The target is the molybdopterin synthase sulfur carrier subunit from Alteromonadaceae.

Target sequence: MIKVLFFAQLRETLGTEQCEVELDSCTINELKQQLIQSQPEWQQALTQANLLVAVNQAMANGQTVVKAGDEVALFPPVTGG

Starting antibody Fv, with heavy (HC) and light (LC) chains each numbered sequentially: VH: QVKLVESGGGVVQPGRSLRLSCEASGFTVSFQAMHWVRQAPGKGLEWVAVIMPFNDNTYYADSVKGRFTISRDNSKNTVFMQMDSLRAEDTAVYYCHRREPKVGGIEDYWGQGTLVTVSS VL: DIQMTQSPSTLSASVGDRVTITCRASQFIDDSLAWYQQKPGKAPKLLIYKASNLQSGVPSRFSGSGSETHFTLTISSLQPDDVATYYCQEYYSYPRTFGQGTKVEIK

Structure prediction before any mutation:
């Protein structure tokens, strides 16, 4: 399982603070595709420009590979953190 | 509407092969972990195999390793299971299964099953 | 591989009785446990996920508890519609493992 955490306005927009996905590994872009497939109403929020991503508390990007046991944090596009 | 339809079951002799298909609608198999689960007549459920989305990694129950191969054709939105060197103990109803966590619940879908009978 | 030991194998109770089924994992599985109900000729139906979360559309008389290695499914007041075979399944690692099942009957 890969754990996904949502922060700031994403929590309100998505209606949850977190979810888990049943994947052994993927890129962040692939993770977003899977989340949108499962929750189509999340498409607008998850495809917005400059969405910020961290993996195990380190800043990441759409090409970063994550594995089962990793924690992915998603933030809306804001300055500073 | 999510739907899973298995096909390809039948009666075969030991040592022969069959290929099962699971055709999906209402979602795209390329984005989902897809499972096979079987149930021998009058017996319990046994998980058999999974294929992961994106990387196509596969995992198998020890009872079928080396004999069964799960695969996916994204253009047909279909998952396959090639079953080689079939044995009498492989006789079962084979289910295609999808489970995925979501907000406020889980998506849990099963096909109707396809019967495989391995006998002389 | 993780083994799931389910007990009892068969349970007979009266309508209105409290029914308890247990499932024990041979290794730590956190709360990655599902409970399924299966009636003859039908595919399994998910009742409980993450050990204690009730699936949408499942009657509130069903509840789940436990974590790590010891898990319980409870039916607070058994109904005729609850006659079925119940399975636990761990989804912590691959290969995945079901318990052997518990057949619930009405006396």
């Amino acid at each position: 399982m890969i754990k996904v955490l949502f922060f700031a306005q994403l929590r309100e927009t998505l209606g949850t603070e977190q979810c888990e996905v049943e994947l052994d590994s993927c890129t962040i872009n692939e993770l977003k595709q899977q989340l949108i497939q499962s929750q189509p109403e999340w498409q607008q929020a998850l495809t917005q420009a400059n969405l910020l991503v961290a993996v195990n508390q380190a800043m990441a990007n759409g090409q970063t590979v994550v594995k089962a046991g990793d924690e992915v944090a998603l933030f809306p596009p804001v300055t500073g953190g | 509407q999510v739907k899973l339809v298995e096909s390809g079951g039948g009666v075969v002799q030991p040592g022969r092969s069959l290929r099962l298909s699971c055709e999906a609608s209402g979602f795209t198999v390329s984005f989902q972990a897809m499972h096979w689960v079987r149930q021998a007549p009058g017996k319990g459920l046994e998980w058999v195999a999974v294929i992961m989305p994106f990387n196509d990694n596969t995992y198998y129950a020890d009872s079928v390793k080396g004999r069964f191969t799960i695969s996916r054709d994204n253009s047909k939105n279909t998952v396959f299971m090639q079953m080689d060197s079939l044995r009498a103990e492989d006789t079962a109803v084979y289910y295609c299964h999808r489970r995925e966590p979501k907000v406020g619940g889980i998506e849990d879908y099963w096909g109707q099953g396809t019967l495989v009978t391995v006998s002389s | 591989d993780i083994q799931m030991t389910q007990s009892p194998s068969t349970l007979s109770a009266s309508v209105g009785d409290r029914v308890t089924i247990t499932c024990r994992a041979s290794q730590f599985i956190d709360d990655s446990l599902a409970w399924y109900q299966q009636k003859p000729g039908k595919a399994p139906k998910l009742l409980i996920y993450k050990a204690s979360n009730l699936q949408s559309g499942v009657p509130s008389r069903f509840s789940g508890s436990g974590s790590e290695t010891h898990f319980t499914l409870t039916i607070s007041s058994l109904q005729p519609d609850d006659v079925a075979t119940y399975y636990c399944q761990e989804y912590y690692s691959y290969p995945r493992t079901f318990g052997q099942g518990t057949k619930v009957e009405i006396k």

All structures and binding effects described here are computed, not measured.

## Trial 1

HC Met52 rests against target Leu23 and Asp24. What happens on changing methionine 52 to glutamine?

Result: Binding is expected to stay about the same, and the starting design remains the template. Gln52 hydrogen-bonds to the target's Asp24 backbone but leaves Leu23, probably an even trade.

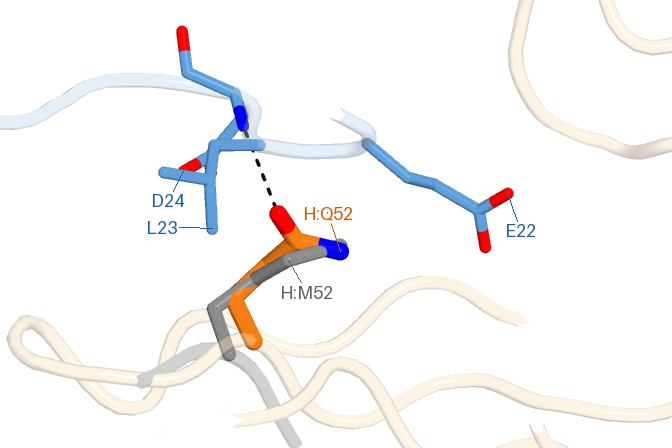
HC methionine 52 (old side chain, gray) to glutamine (new, orange), with target Glu22, Leu23 and Asp24 (blue). The close-ups each come from a single predicted structure, whose polar contacts are dashed; the description keeps to bonds found in a majority of the models.

## Trial 2

At the same site, what about HC methionine 52 to tyrosine?

Result: This variant is expected to be a weaker binder and is dropped. Tyr52 touches target Glu22 as well as Leu23 and Asp24, so lost contact is not the explanation; the ring may be too bulky.

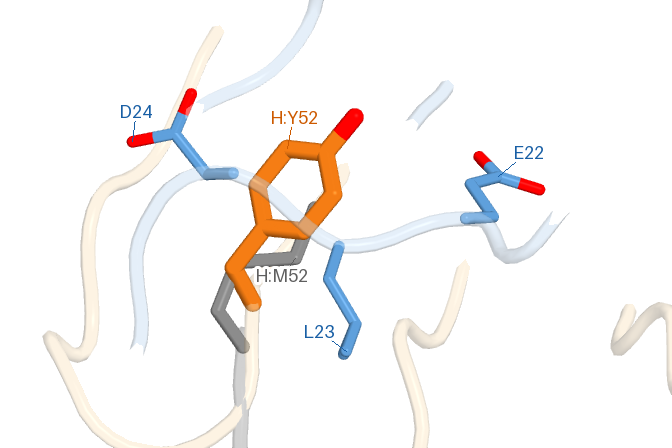
HC methionine 52 to tyrosine, with target Glu22, Leu23 and Asp24.

## Trial 3

HC Asn55 hydrogen-bonds to target Asp24 and Ser25. How does asparagine 55 to histidine fare?

Result: A stronger binder is expected, and it becomes the template. His55 gives up those bonds, contacts target Cys26 and hydrogen-bonds to Glu30. Reaching that helix acid may be the advantage.

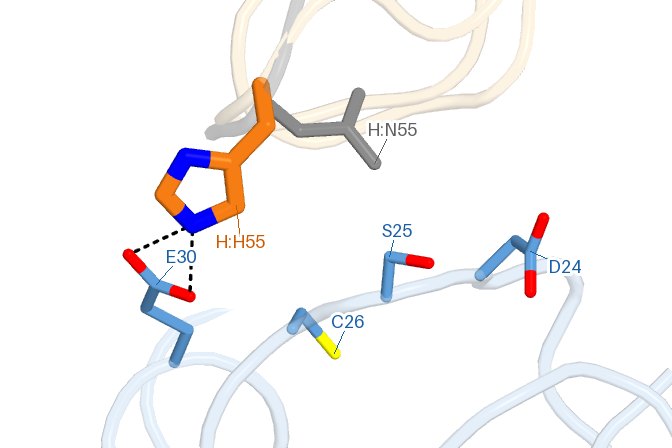
HC asparagine 55 to histidine, with target Asp24, Ser25, Cys26 and Glu30.

## Trial 4

HC Phe31 contacts target Gln33, Gln34 and Gln37, HC Arg99 grazes Glu22, and LC Tyr91 touches Met1. What follows from phenylalanine 31 to isoleucine, arginine 99 to glycine and tyrosine 91 to phenylalanine?

Result: The template stays, as the variant is expected to bind more weakly. Ile31 lacks the backbone bond to target Gln34, Phe91 leaves Met1, and HC His55 loses Glu30. Any of these could matter.

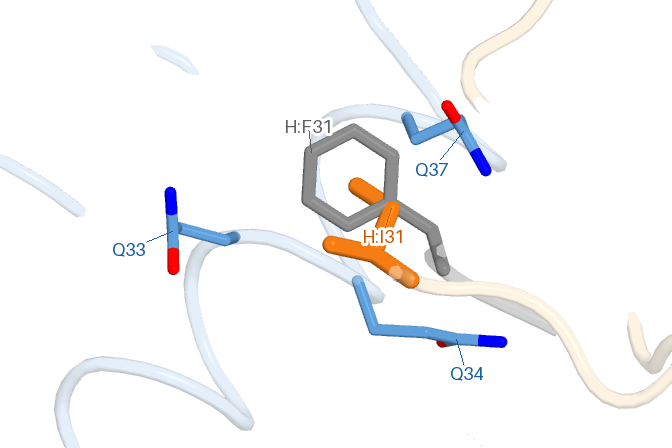
HC phenylalanine 31 to isoleucine, with target Gln33, Gln34 and Gln37.

## Trial 5

HC Gln32 skims target Gln34 and Ser38, LC Ser32 has no steady partner, and LC Arg96 forms a salt bridge with Glu22. What about glutamine 32 to phenylalanine, serine 32 to tyrosine and arginine 96 to tyrosine?

Result: Together they are expected to make a stronger binder, the new template. Phe32 lies against target Gln34, Gln37 and Ser38. Tyr32 covers target Met1 and hydrogen-bonds to Glu20, while Tyr96 hydrogen-bonds to Glu22. The rings plausibly help by filling gaps.

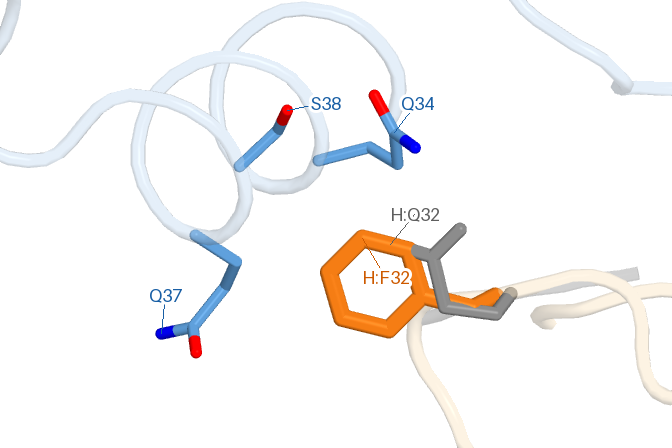
HC glutamine 32 to phenylalanine, with target Gln34, Gln37 and Ser38.

## Trial 6

HC Pro53 and Phe54 share target Leu23, Phe54 also meets Glu30 and Gln34, and LC Tyr91 touches Met1. What comes of proline 53 to tryptophan, phenylalanine 54 to histidine and tyrosine 91 to isoleucine?

Result: A much weaker binder is expected, so none is kept. Trp53 takes over Phe54's contacts, His54 bonds to the target's Ser25 backbone, and Ile91 only brushes Met1. The reshaped HC loop may fit poorly.

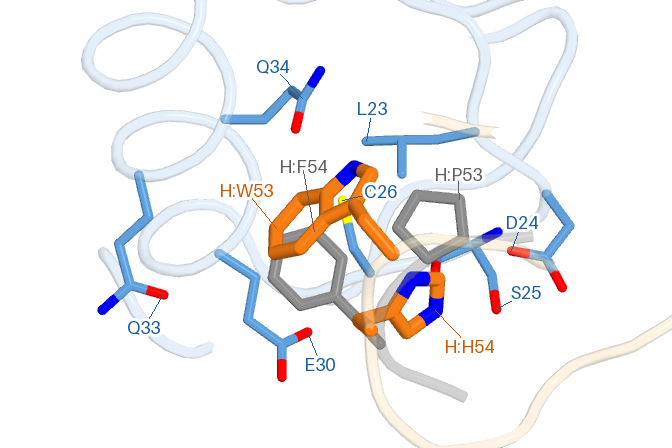
HC proline 53 to tryptophan and phenylalanine 54 to histidine, with target Leu23, Ser25, Glu30, Gln34 and neighbors.

## Trial 7

HC Phe31, His55 and Pro101 contact target Gln37, Glu30 and Glu20, respectively. How do phenylalanine 31 to serine, histidine 55 to leucine and proline 101 to arginine fare?

Result: The variant is expected to be a far weaker binder and is discarded. Ser31 hydrogen-bonds to target Gln37, and Arg101 reaches Cys19, Ser38 and Trp42. Leu55 cannot bond to target Glu30, one possible cost alongside losing proline's rigidity.

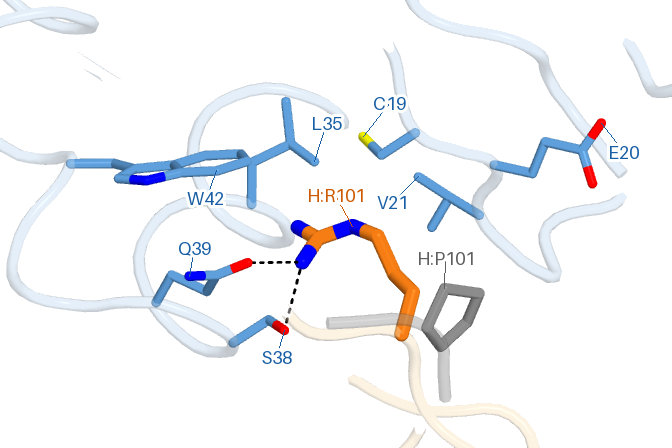
HC proline 101 to arginine, with target Cys19, Glu20, Ser38, Trp42 and neighbors.

## Trial 8

HC Phe32 and His55 engage the target's helix, while LC Tyr32 contacts Met1 and Glu20. What if they revert: phenylalanine 32 to glutamine, histidine 55 to asparagine and tyrosine 32 to serine?

Result: Weaker binding is expected, and the template holds. Gln32 hydrogen-bonds to target Gln37 and Ser38, and Asn55 to Asp24 and Ser25, but Ser32 loses touch. These bonds apparently cannot replace the rings' contacts.

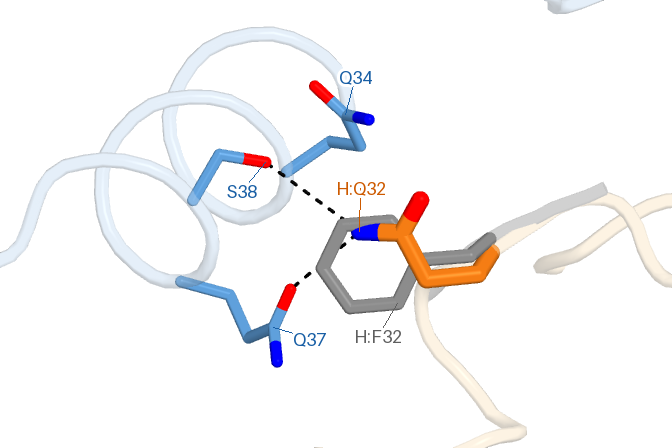
HC phenylalanine 32 to glutamine, with target Gln34, Gln37 and Ser38.

## Trial 9

Target Glu22 is touched by HC Ala33, grazed by HC Arg99 and hydrogen-bonded by LC Tyr94. What happens with alanine 33 to phenylalanine, arginine 99 to serine and tyrosine 94 to phenylalanine?

Result: This is expected to be a much weaker binder and is set aside. No reliable binding arrangement emerges, so explanations are tentative: Phe33 may crowd target Glu22, and Phe94 lacks the bonding hydroxyl.

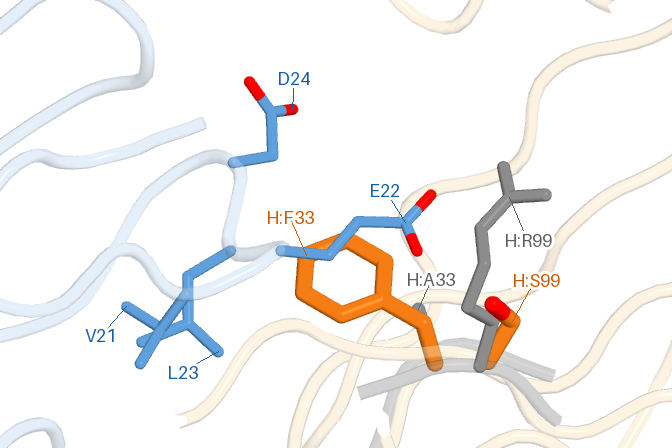
HC alanine 33 to phenylalanine and arginine 99 to serine, overlaid on the template's pose, with target Val21 through Asp24.

## Trial 10

HC His55 bonds to target Glu30, and HC Val103 sits against Thr16 and Trp42. What about histidine 55 to glutamate and valine 103 to tyrosine?

Result: The pair is expected to give a weaker binder, leaving the template unchanged. Tyr103 adds contact with target Gly15, while Glu55 switches to Ser25. A negative charge probably sits badly near target Asp24 and Glu30.

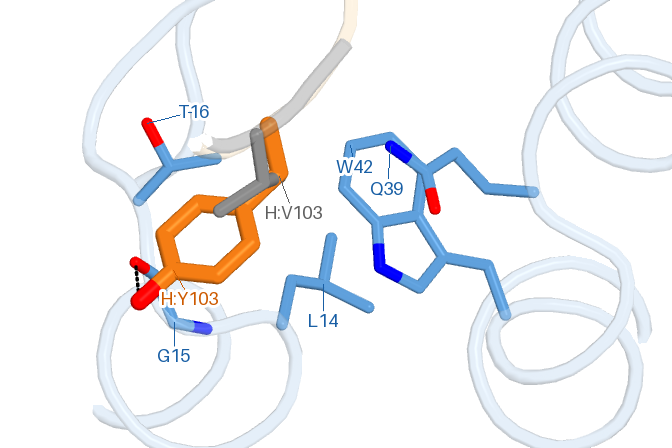
HC valine 103 to tyrosine, with target Gly15, Thr16, Trp42 and neighbors.

## Trial 11

HC Met52 now touches target Glu22, Leu23 and Asp24, and HC Glu100 hydrogen-bonds to Gln34 and Ser38. How do methionine 52 to glutamine and glutamate 100 to valine fare?

Result: Both enter the template, since a stronger binder is expected. Gln52 bonds to the target's Asp24 backbone while retaining Leu23, Val100 hardly reaches Ser38, and HC Lys102 gains a bond to Gln39. Removing a negative charge facing an acidic target may help, though Val100 is never tested alone.

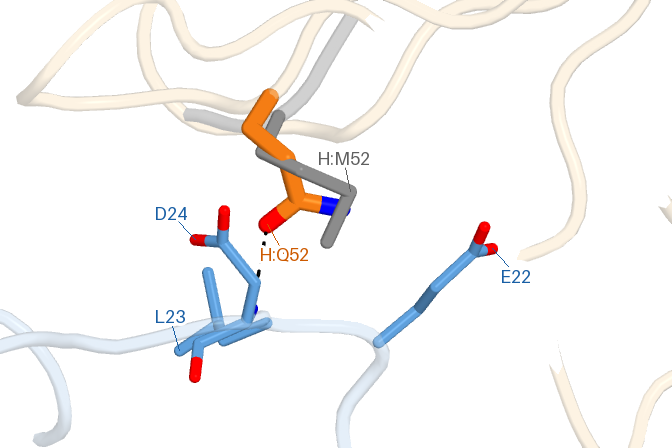
HC methionine 52 to glutamine, with target Glu22, Leu23 and Asp24.

## Trial 12

HC Gln52 contacts target Leu23 and Asp24, and LC Tyr32 contacts Met1 and Glu20. What follows from glutamine 52 to glutamate and tyrosine 32 to serine?

Result: Expected binding is far weaker, and neither is kept. Glu52 retains the backbone bond but places like charge beside target Asp24, while Ser32 loses Glu20. Repulsion and lost contact may both contribute.

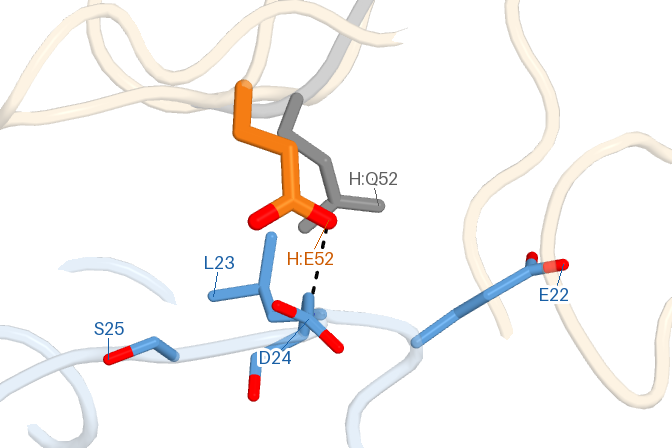
HC glutamine 52 to glutamate, with target Glu22 through Ser25.

## Trial 13

HC Thr28 grazes target Gln37, Phe32 lies along the same helix, and Gln52 bonds to Asp24. What about threonine 28 to aspartate, phenylalanine 32 to glutamine and glutamine 52 to tryptophan?

Result: A far weaker binder is expected, so the template stands. The complex cannot be modelled reliably. Excess bulk at HC 52 would fit trial 2, but remains a guess.

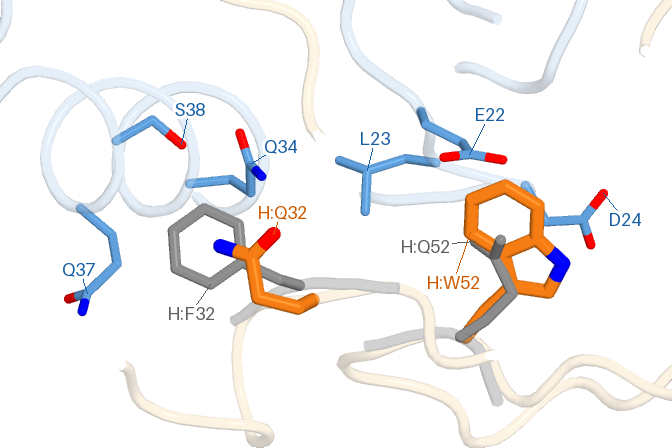
HC glutamine 52 to tryptophan and phenylalanine 32 to glutamine, with target Glu22 through Asp24, Gln34, Gln37 and Ser38.

## Trial 14

HC Phe54 nestles against target Leu23, Glu30 and Gln34. What does phenylalanine 54 to arginine do?

Result: The substitution is expected to make a weaker binder and is dropped. Arg54 touches target Leu23 and Glu30 without forming a salt bridge, and HC His55 loses its Glu30 bond. The site seems to prefer a nonpolar ring.

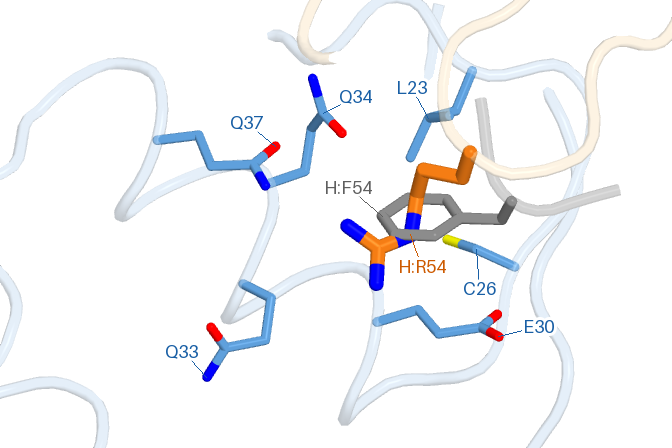
HC phenylalanine 54 to arginine, with target Leu23, Glu30, Gln34 and neighbors.

## Trial 15

HC Ala33 touches target Glu22, to which LC Tyr96 hydrogen-bonds. How do alanine 33 to leucine and tyrosine 96 to asparagine fare?

Result: The variant is expected to be a weaker binder and is not adopted. Leu33 adds contact with target Leu23, but Asn96 scarcely reaches Glu22, and HC His35 loses its bond there. Although HC Arg99 gains a salt bridge to that glutamate, disturbing its other partners may cost more.

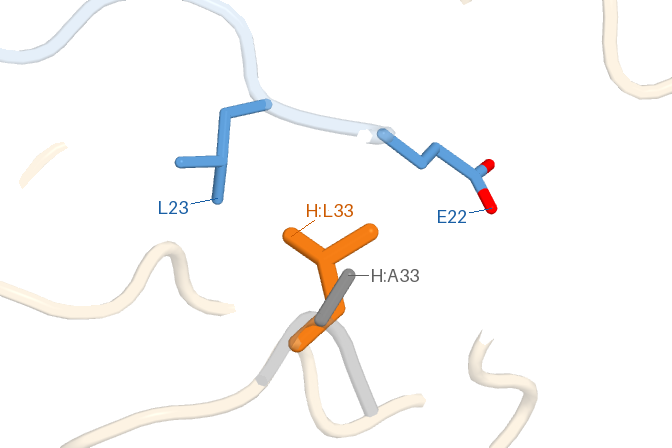
HC alanine 33 to leucine, with target Glu22 and Leu23.

## What the target wants

The best design comes from trial 11 and is expected to be a much stronger binder than the start. It carries HC Phe32, Gln52, His55 and Val100, with LC Tyr32 and Tyr96.

Final sequence: VH: QVKLVESGGGVVQPGRSLRLSCEASGFTVSFFAMHWVRQAPGKGLEWVAVIQPFHDNTYYADSVKGRFTISRDNSKNTVFMQMDSLRAEDTAVYYCHRRVPKVGGIEDYWGQGTLVTVSS VL: DIQMTQSPSTLSASVGDRVTITCRASQFIDDYLAWYQQKPGKAPKLLIYKASNLQSGVPSRFSGSGSETHFTLTISSLQPDDVATYYCQEYYSYPYTFGQGTKVEIK

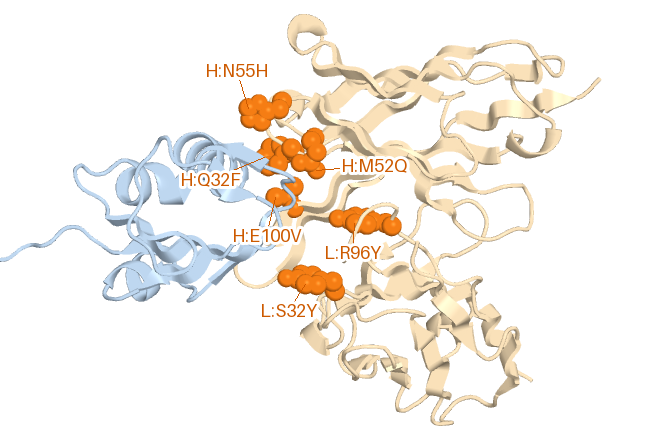
The final complex, with the target pale blue, the binder pale orange and changed side chains as orange spheres.

Along the target's helix and neighboring Leu23, the predictions favor phenylalanines at HC 31, 32 and 54, with Pro53 retained. HC Val103 supplies nonpolar contact to target Thr16 and Trp42.

For the target's acids, they mostly favor hydrogen-bond donors: HC His55 for Glu30; HC Gln52, Asn57 and Tyr59 around Asp24; HC His35 with LC Tyr94 and Tyr96 for Glu22; and LC Tyr32, beside the Lys50 salt bridge, for Glu20.

They disfavor large rings at HC 52 and arginine at HC 54. Judging from combined substitutions only, they also argue against acids at HC 52 or 55, enlarging HC Ala33, and shrinking the tyrosines at LC 32 and 96.